# Side-chain changes in a minibinder against nematode ARL6

This site on ADP-ribosylation factor-like protein 6 (ARL6), from a nematode, mixes aromatic and aliphatic side chains with lysines, arginines and exposed backbone. A binder has to cover the greasy surface without stranding polar groups that would otherwise bond to water. All structures and binding effects here are computed predictions, with no experimental measurements behind them.

Target sequence: MGNLTTTIFRCRRHQVIVLGLDNSGKSTIVYQLKLKHFVQQAPTIGFNCEKFRIKNGAAKGQYFTVWDIGGQEKLRPLWKTYLRHASVLVFVVDSTDQERFDEAGVEIGSLMRFANLPNNVPIVLLANKQDLPEAKCCDLVRDTVACNVGKHLLRVQPCCAITGEGLDDFFGELYQLIVEAK

Starting 65-residue binder: DARADFRRLLRAIAEEGMPDVQEEFVKFYLQEGILSEEEIREAIREVDPDGPRRAFYEEVLRKAQ

Here is the predicted structure of the unmutated complex.
Amino acid sequence: MGNLTTTIFRCRRHQVIVLGLDNSGKSTIVYQLKLKHFVQQAPTIGFNCEKFRIKNGAAKGQYFTVWDIGGQEKLRPLWKTYLRHASVLVFVVDSTDQERFDEAGVEIGSLMRFANLPNNVPIVLLANKQDLPEAKCCDLVRDTVACNVGKHLLRVQPCCAITGEGLDDFFGELYQLIVEAK
Amino acid sequence: DARADFRRLLRAIAEEGMPDVQEEFVKFYLQEGILSEEEIREAIREVDPDGPRRAFYEEVLRKAQ
């Protein structure tokens, strides 16, 4: 009986790009993730990254780098370049703001056309603000916002950033999706 | 503090092995005037103290001018 095969691997860092229109609640979601994982909050100059080592849940032992990028035009060259390395794209949508669903869909489609996002990169739509009475259901968010995502594996997920509902095992859900999309 | 953020982010990008992102990141900080060229060079020396990527960073700074 010889030695078991040792898996030699680099520590895999899953690259998470988090985007969303203004007032979508994106910054609140990122803040909740930082608090749950004891990551220190850093000042934001329209661009930031945070590294997470997941200590519990389905992604236990996995490493993620979360890129929190503002929507300024001056930052878009950096977006396009980094999106070529993405493991998953997370797009936050204000579920109460149906008037901007088409705008969100156009933004997602524009990002895909201008970034070399490989077809095996999944997309997560976070249907945020589900605690509010005007929030639209995930099916409507998906049908309106995700019409431009083409062949990518897509998951639409309800959440409430203020309470943390829908975010309890966020990285676990991302990890499962990243693995499924390969 | 913008300098500390730049060093942390530059180190993080370098650890991921993404020189294209690294180039655009340095250009952004320089062209937007967030840090001076001297501040950027100091941060690069802290991230790359032995200098194996000196030619790369010099070319990035030249292109950003």

Each design modifies the best design so far and is compared with it. Changes always refer to the binder.

## 1. L9S

L9S leaves predicted binding about the same. In helix 1, Leu9 rests against the target's Phe47, Asn48 and Cys49, whereas serine hydrogen-bonds to the Phe47 backbone. That bond may offset the lost nonpolar contact, though neighbouring contacts also rearrange. Leucine stays.

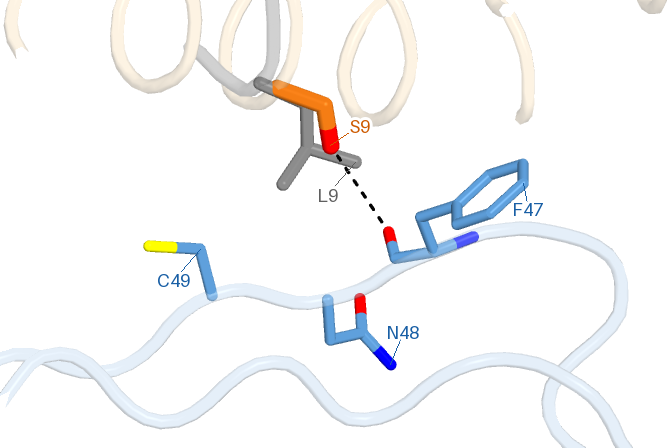
L9S beside target Phe47, Asn48 and Cys49, with the old side chain gray, the new one orange and target residues blue. Only one of the repeated predictions is pictured each time, with dashes for its possible hydrogen bonds; the text follows the consensus of the predictions, so the two can differ.

## 2. D20E

With D20E, the predicted effect is neutral. Asp20, in helix 2, touches target Thr81, hydrogen-bonds to His85 and forms a salt bridge with Arg84. The longer glutamate keeps the Thr81 contact and the hydrogen bond but gives up the bridge, suggesting that this charge pair is dispensable. Aspartate is retained.

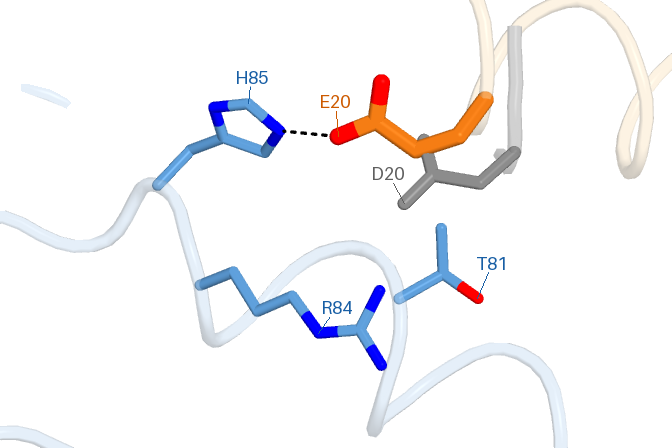
D20E with target Thr81, Arg84 and His85.

## 3. I13S

I13S outperforms the starting design in silico. Ile13, in helix 1, leans on target Trp67, which serine hardly reaches. The binder shifts: its Met18 trades target Tyr82 for Trp67, and its Phe28 meets target Phe47. The smaller residue may let the binder settle more comfortably as a whole. I13S is carried forward.

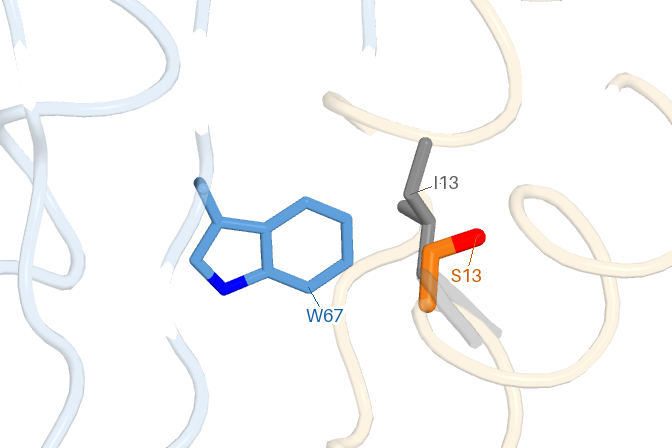
I13S next to target Trp67.

## 4. L9N, M18F and V21W

When L9N, M18F and V21W are combined, the modelled interaction gets weaker. Asn9 bonds to the backbone of target Phe47 but leaves Asn48 and Cys49. Phe18, in the loop between the helices, loses methionine's contact with target Trp67. In helix 2, Trp21 spreads beyond valine's partner, target Tyr82, to Ile17, Trp67, Thr81 and His85.

The binder moves, and its Glu32 loses a salt bridge to target Lys74. The bulky indole could be displacing it, but no single change can be blamed. None is kept.

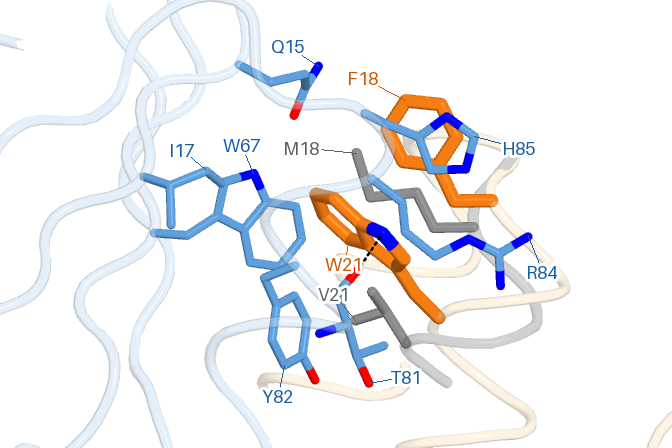
V21W and M18F among target Gln15, Ile17, Trp67, Thr81, Tyr82, Arg84 and His85.

## 5. R8Y

R8Y makes no appreciable difference in silico. In helix 1, arginine's hydrogen bond to target Asn48 gives way to a tyrosine that lies against Cys49 and bonds to its backbone. Binder Glu16 also gains a salt bridge to target Lys51. The exchange appears even, and arginine stays.

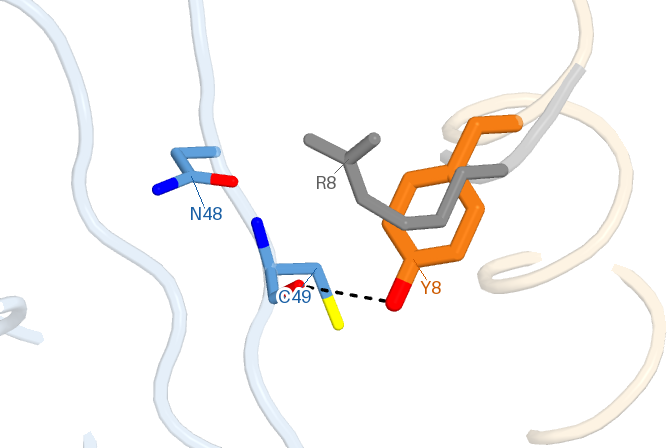
R8Y near target Asn48 and Cys49.

## 6. R8E, L9Q and F25V

The design with R8E, L9Q and F25V is predicted to bind better. Position 8 moves from target Asn48 to Phe47. Gln9 keeps leucine's contact with target Phe47, leaves Asn48 and Cys49, and hydrogen-bonds to Tyr82. In helix 2, Phe25 touches target Phe47, Trp67 and Tyr82, while valine reaches only the tyrosine.

The binder repositions, bringing its Asp5 onto target Gly46 and Phe47 and pairing its Glu16 with target Lys51, although the bridge to Lys74 is lost. Removing the ring plausibly makes room for helix 1, but the contributions cannot be separated here. All three changes are carried forward.

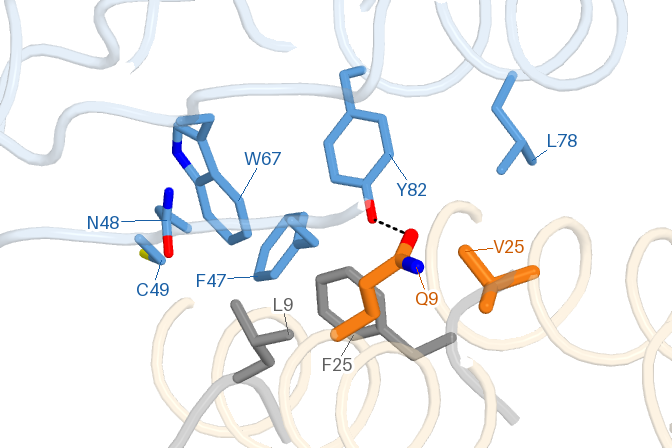
L9Q and F25V with target Phe47, Asn48, Cys49, Trp67, Leu78 and Tyr82.

## 7. Q9M

The predicted effect of Q9M is strongly negative. Methionine touches target Phe47, Trp67 and Tyr82, seemingly a natural fit for aromatic rings, but it cannot replace glutamine's hydrogen bond to Tyr82. In this arrangement, it may cover the tyrosine hydroxyl without offering a polar partner. Gln9 stays.

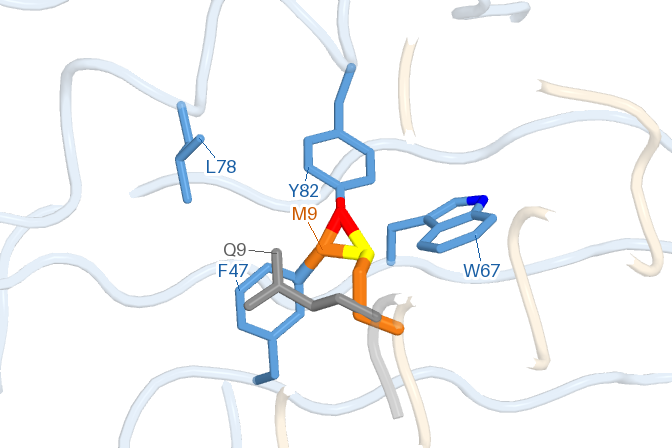
Q9M amid target Phe47, Trp67, Leu78 and Tyr82.

## 8. V21I

V21I makes the modelled interaction stronger. Isoleucine preserves valine's contacts with target Thr81 and Tyr82 and extends to His85, while binder Asp5 gains a hydrogen bond to the backbone of target Phe47. The extra carbon probably fills a small space against the target helix. This becomes the best design so far.

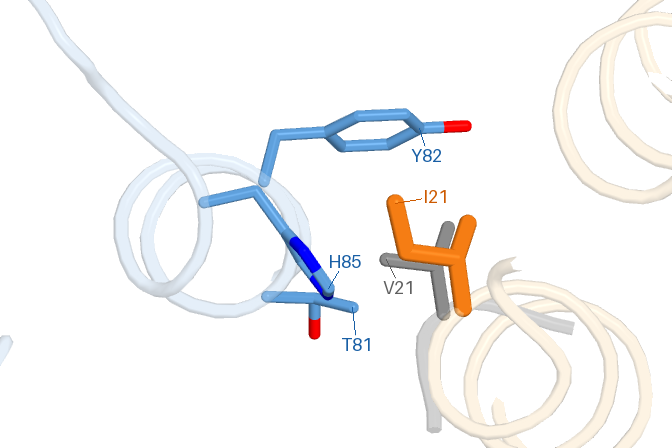
V21I against target Thr81, Tyr82 and His85.

## 9. A12L

A12L underperforms in silico. Ala12, in helix 1, already meets target Phe47, Cys49 and Trp67, and leucine finds no new partner. Meanwhile, binder Glu16 and Met18 lose contact with target Thr65 and Trp67, respectively. The larger side chain seems to prop the surfaces apart, and alanine is kept.

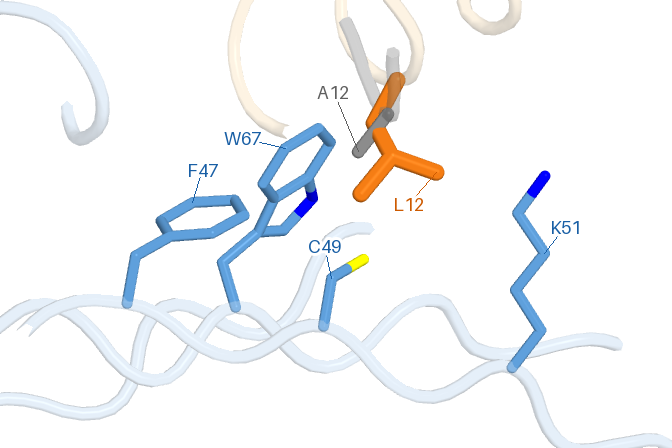
A12L with target Phe47, Cys49, Lys51 and Trp67.

## 10. V25Y

With V25Y, the design is predicted to bind far worse. Valine sits against target Leu78 and Tyr82, whereas tyrosine contacts Phe47 instead. The binder shifts, and its Asp5 loses hold of target Gly46 and Phe47. A ring here may compete with helix 1 for the same loop, consistent with Asp5 arriving there when Phe25 is replaced in design 6. Val25 remains.

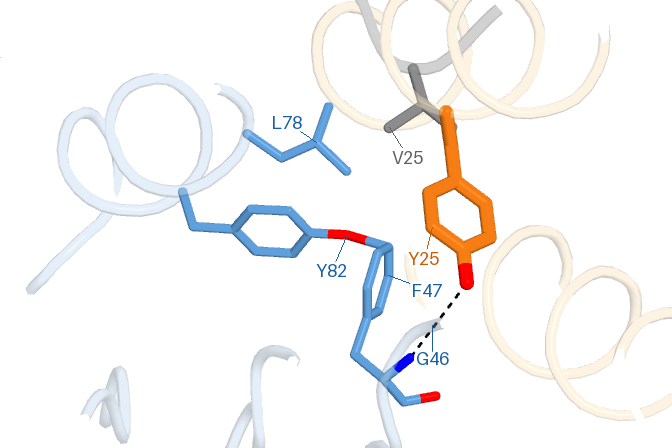
V25Y beside target Gly46, Phe47, Leu78 and Tyr82.

## 11. Q9M with Ile21 present

Q9M, now in the Ile21 background, again underperforms by a wide margin in silico. Methionine contacts target Phe47, Leu78 and Tyr82, but the Tyr82 hydrogen bond disappears and binder Asp5 detaches from target Phe47. The lost tyrosine bond is common to both methionine designs, strengthening the inference that it matters. Glutamine is retained.

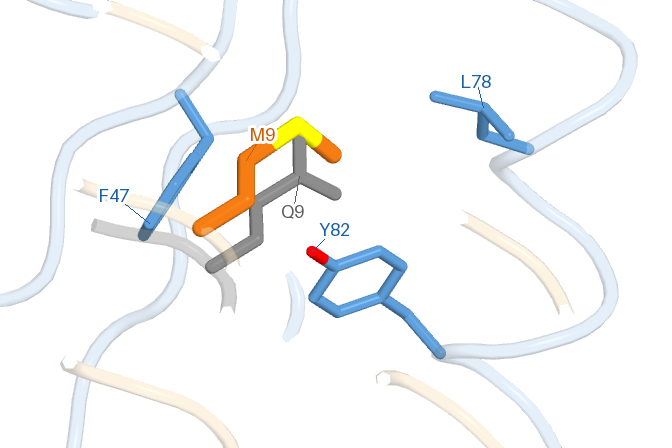
Q9M near target Phe47, Leu78 and Tyr82.

## 12. F28V

F28V has a positive predicted effect. Phe28, in helix 2, spans target Leu75, Pro77 and Leu78, while valine touches only Leu78. Other binder residues move in: Asp20 meets target Thr81, Glu24 meets Leu78, and Tyr29 meets Leu75. Losing the rigid ring probably lets the two helices sit closer along their length. Val28 is carried forward.

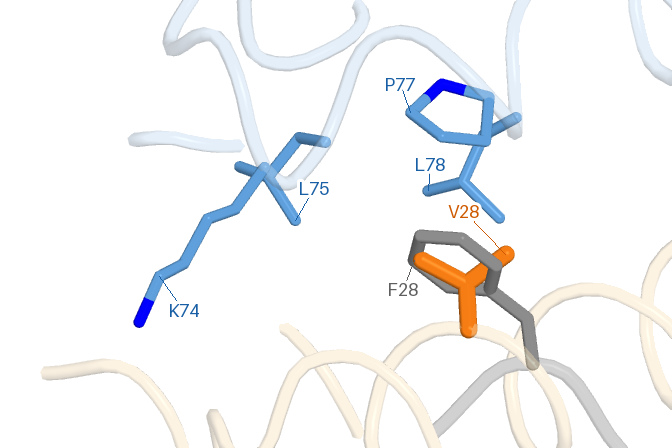
F28V alongside target Lys74, Leu75, Pro77 and Leu78.

## 13. I34R

After I34R, the modelled interaction gets much weaker. Ile34, in the loop following helix 2, nestles against target Lys74 and Leu75, but arginine lies by Ile45. The binder moves, pulling its Asp5 and Glu8 off target Phe47 despite new contacts from its Gln9 and Ile21. A positive charge is plausibly a poor substitute for hydrocarbon beside a lysine and a leucine. Isoleucine stays.

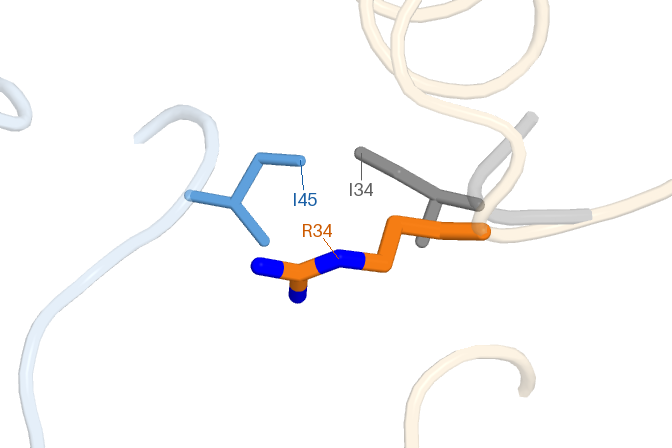
I34R and target Ile45, with the old binder laid onto the new pose.

## 14. D5A

D5A is predicted to bind about as well as the best design so far. Asp5, in helix 1, touches target Gly46 and Phe47 and bonds to the Gly46 backbone. Alanine contacts Ile45 and Gly46 without that bond, so simple contact with this loop may be enough. Aspartate is kept.

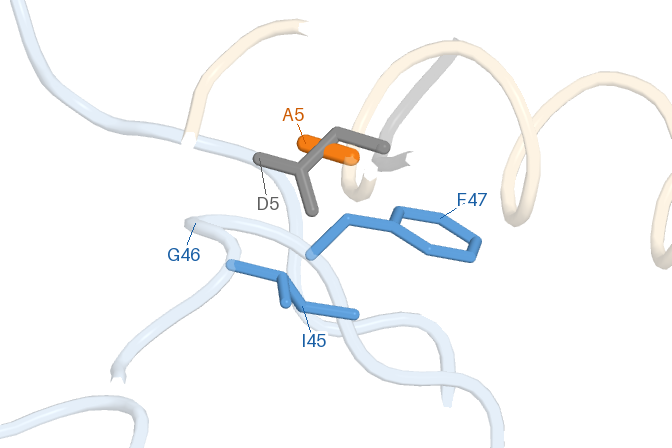
D5A by target Ile45, Gly46 and Phe47.

## 15. E24L

For E24L, the predicted effect is negative. At this helix 2 position, both side chains touch target Leu78 and Thr81, so the contacts do not explain the result. Losing a negative charge near a basic surface is one possibility. Glu24 remains.

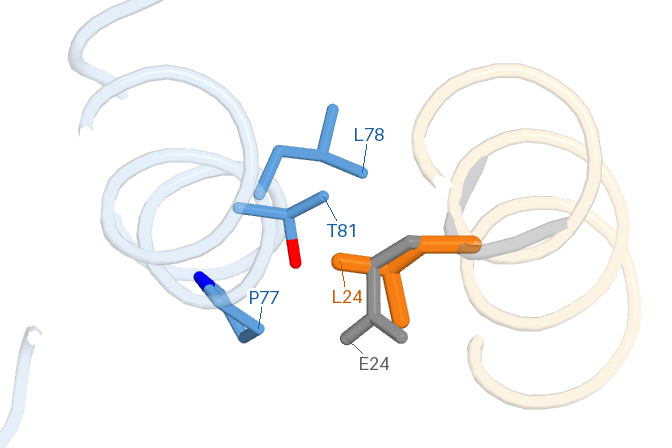
E24L with target Pro77, Leu78 and Thr81.

## 16. V28R

V28R leaves the modelled interaction essentially unchanged. Arginine keeps valine's contact with target Leu78 and adds Pro77. Small size alone is therefore unlikely to explain valine's advantage over phenylalanine, and a flexible chain may fit where a ring is awkward. Valine stays.

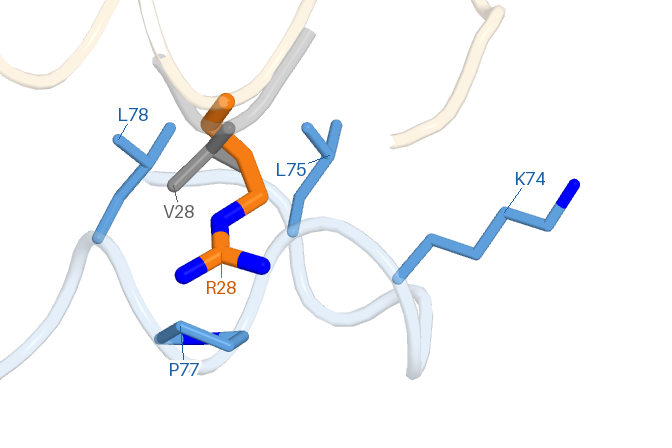
V28R beside target Lys74, Leu75, Pro77 and Leu78.

## The best design and what the target favors

Design 12 is the best overall. It carries R8E, L9Q, I13S, V21I, F25V and F28V, has a confidently modelled interface, and is predicted to bind far better than the start.

Final sequence: DARADFREQLRASAEEGMPDIQEEVVKVYLQEGILSEEEIREAIREVDPDGPRRAFYEEVLRKAQ

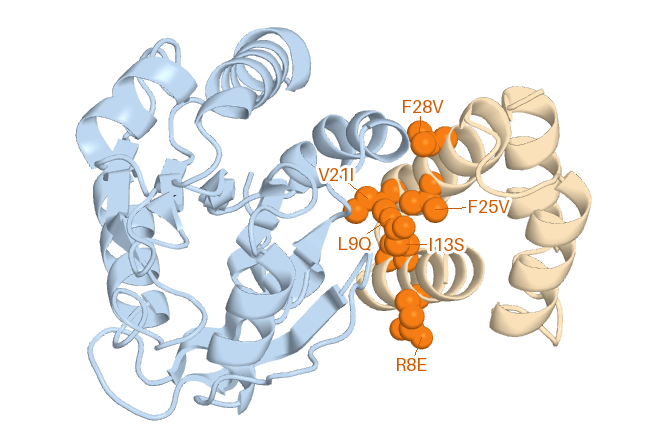
The final complex, with the target pale blue, the binder pale orange and side chains that differ from the start as orange spheres.

At the target's aromatic patch of Phe47, Trp67 and Tyr82, the predictions favor compact side chains around a well-placed polar group. Binder Gln9 supplies the hydrogen bond to Tyr82, Ala12 and Ser13 stay small, and Met18 covers the tryptophan from the loop.

Along the target helix, they favor modest aliphatic residues: Ile21, Val25 and Val28, with Ile34 against target Lys74 and Leu75. Acidic residues appear to suit the edges, where binder Glu15 pairs with target Lys51, Glu16 pairs with both Arg13 and Lys51, and Glu24 is preferred to leucine. Binder positions 5, 8 and 20 tolerate the substitutions tried, and position 28 accepts arginine.

The predictions argue against extra bulk at binder position 12, aromatic rings at 25 and 28, methionine in place of Gln9, and arginine in place of Ile34.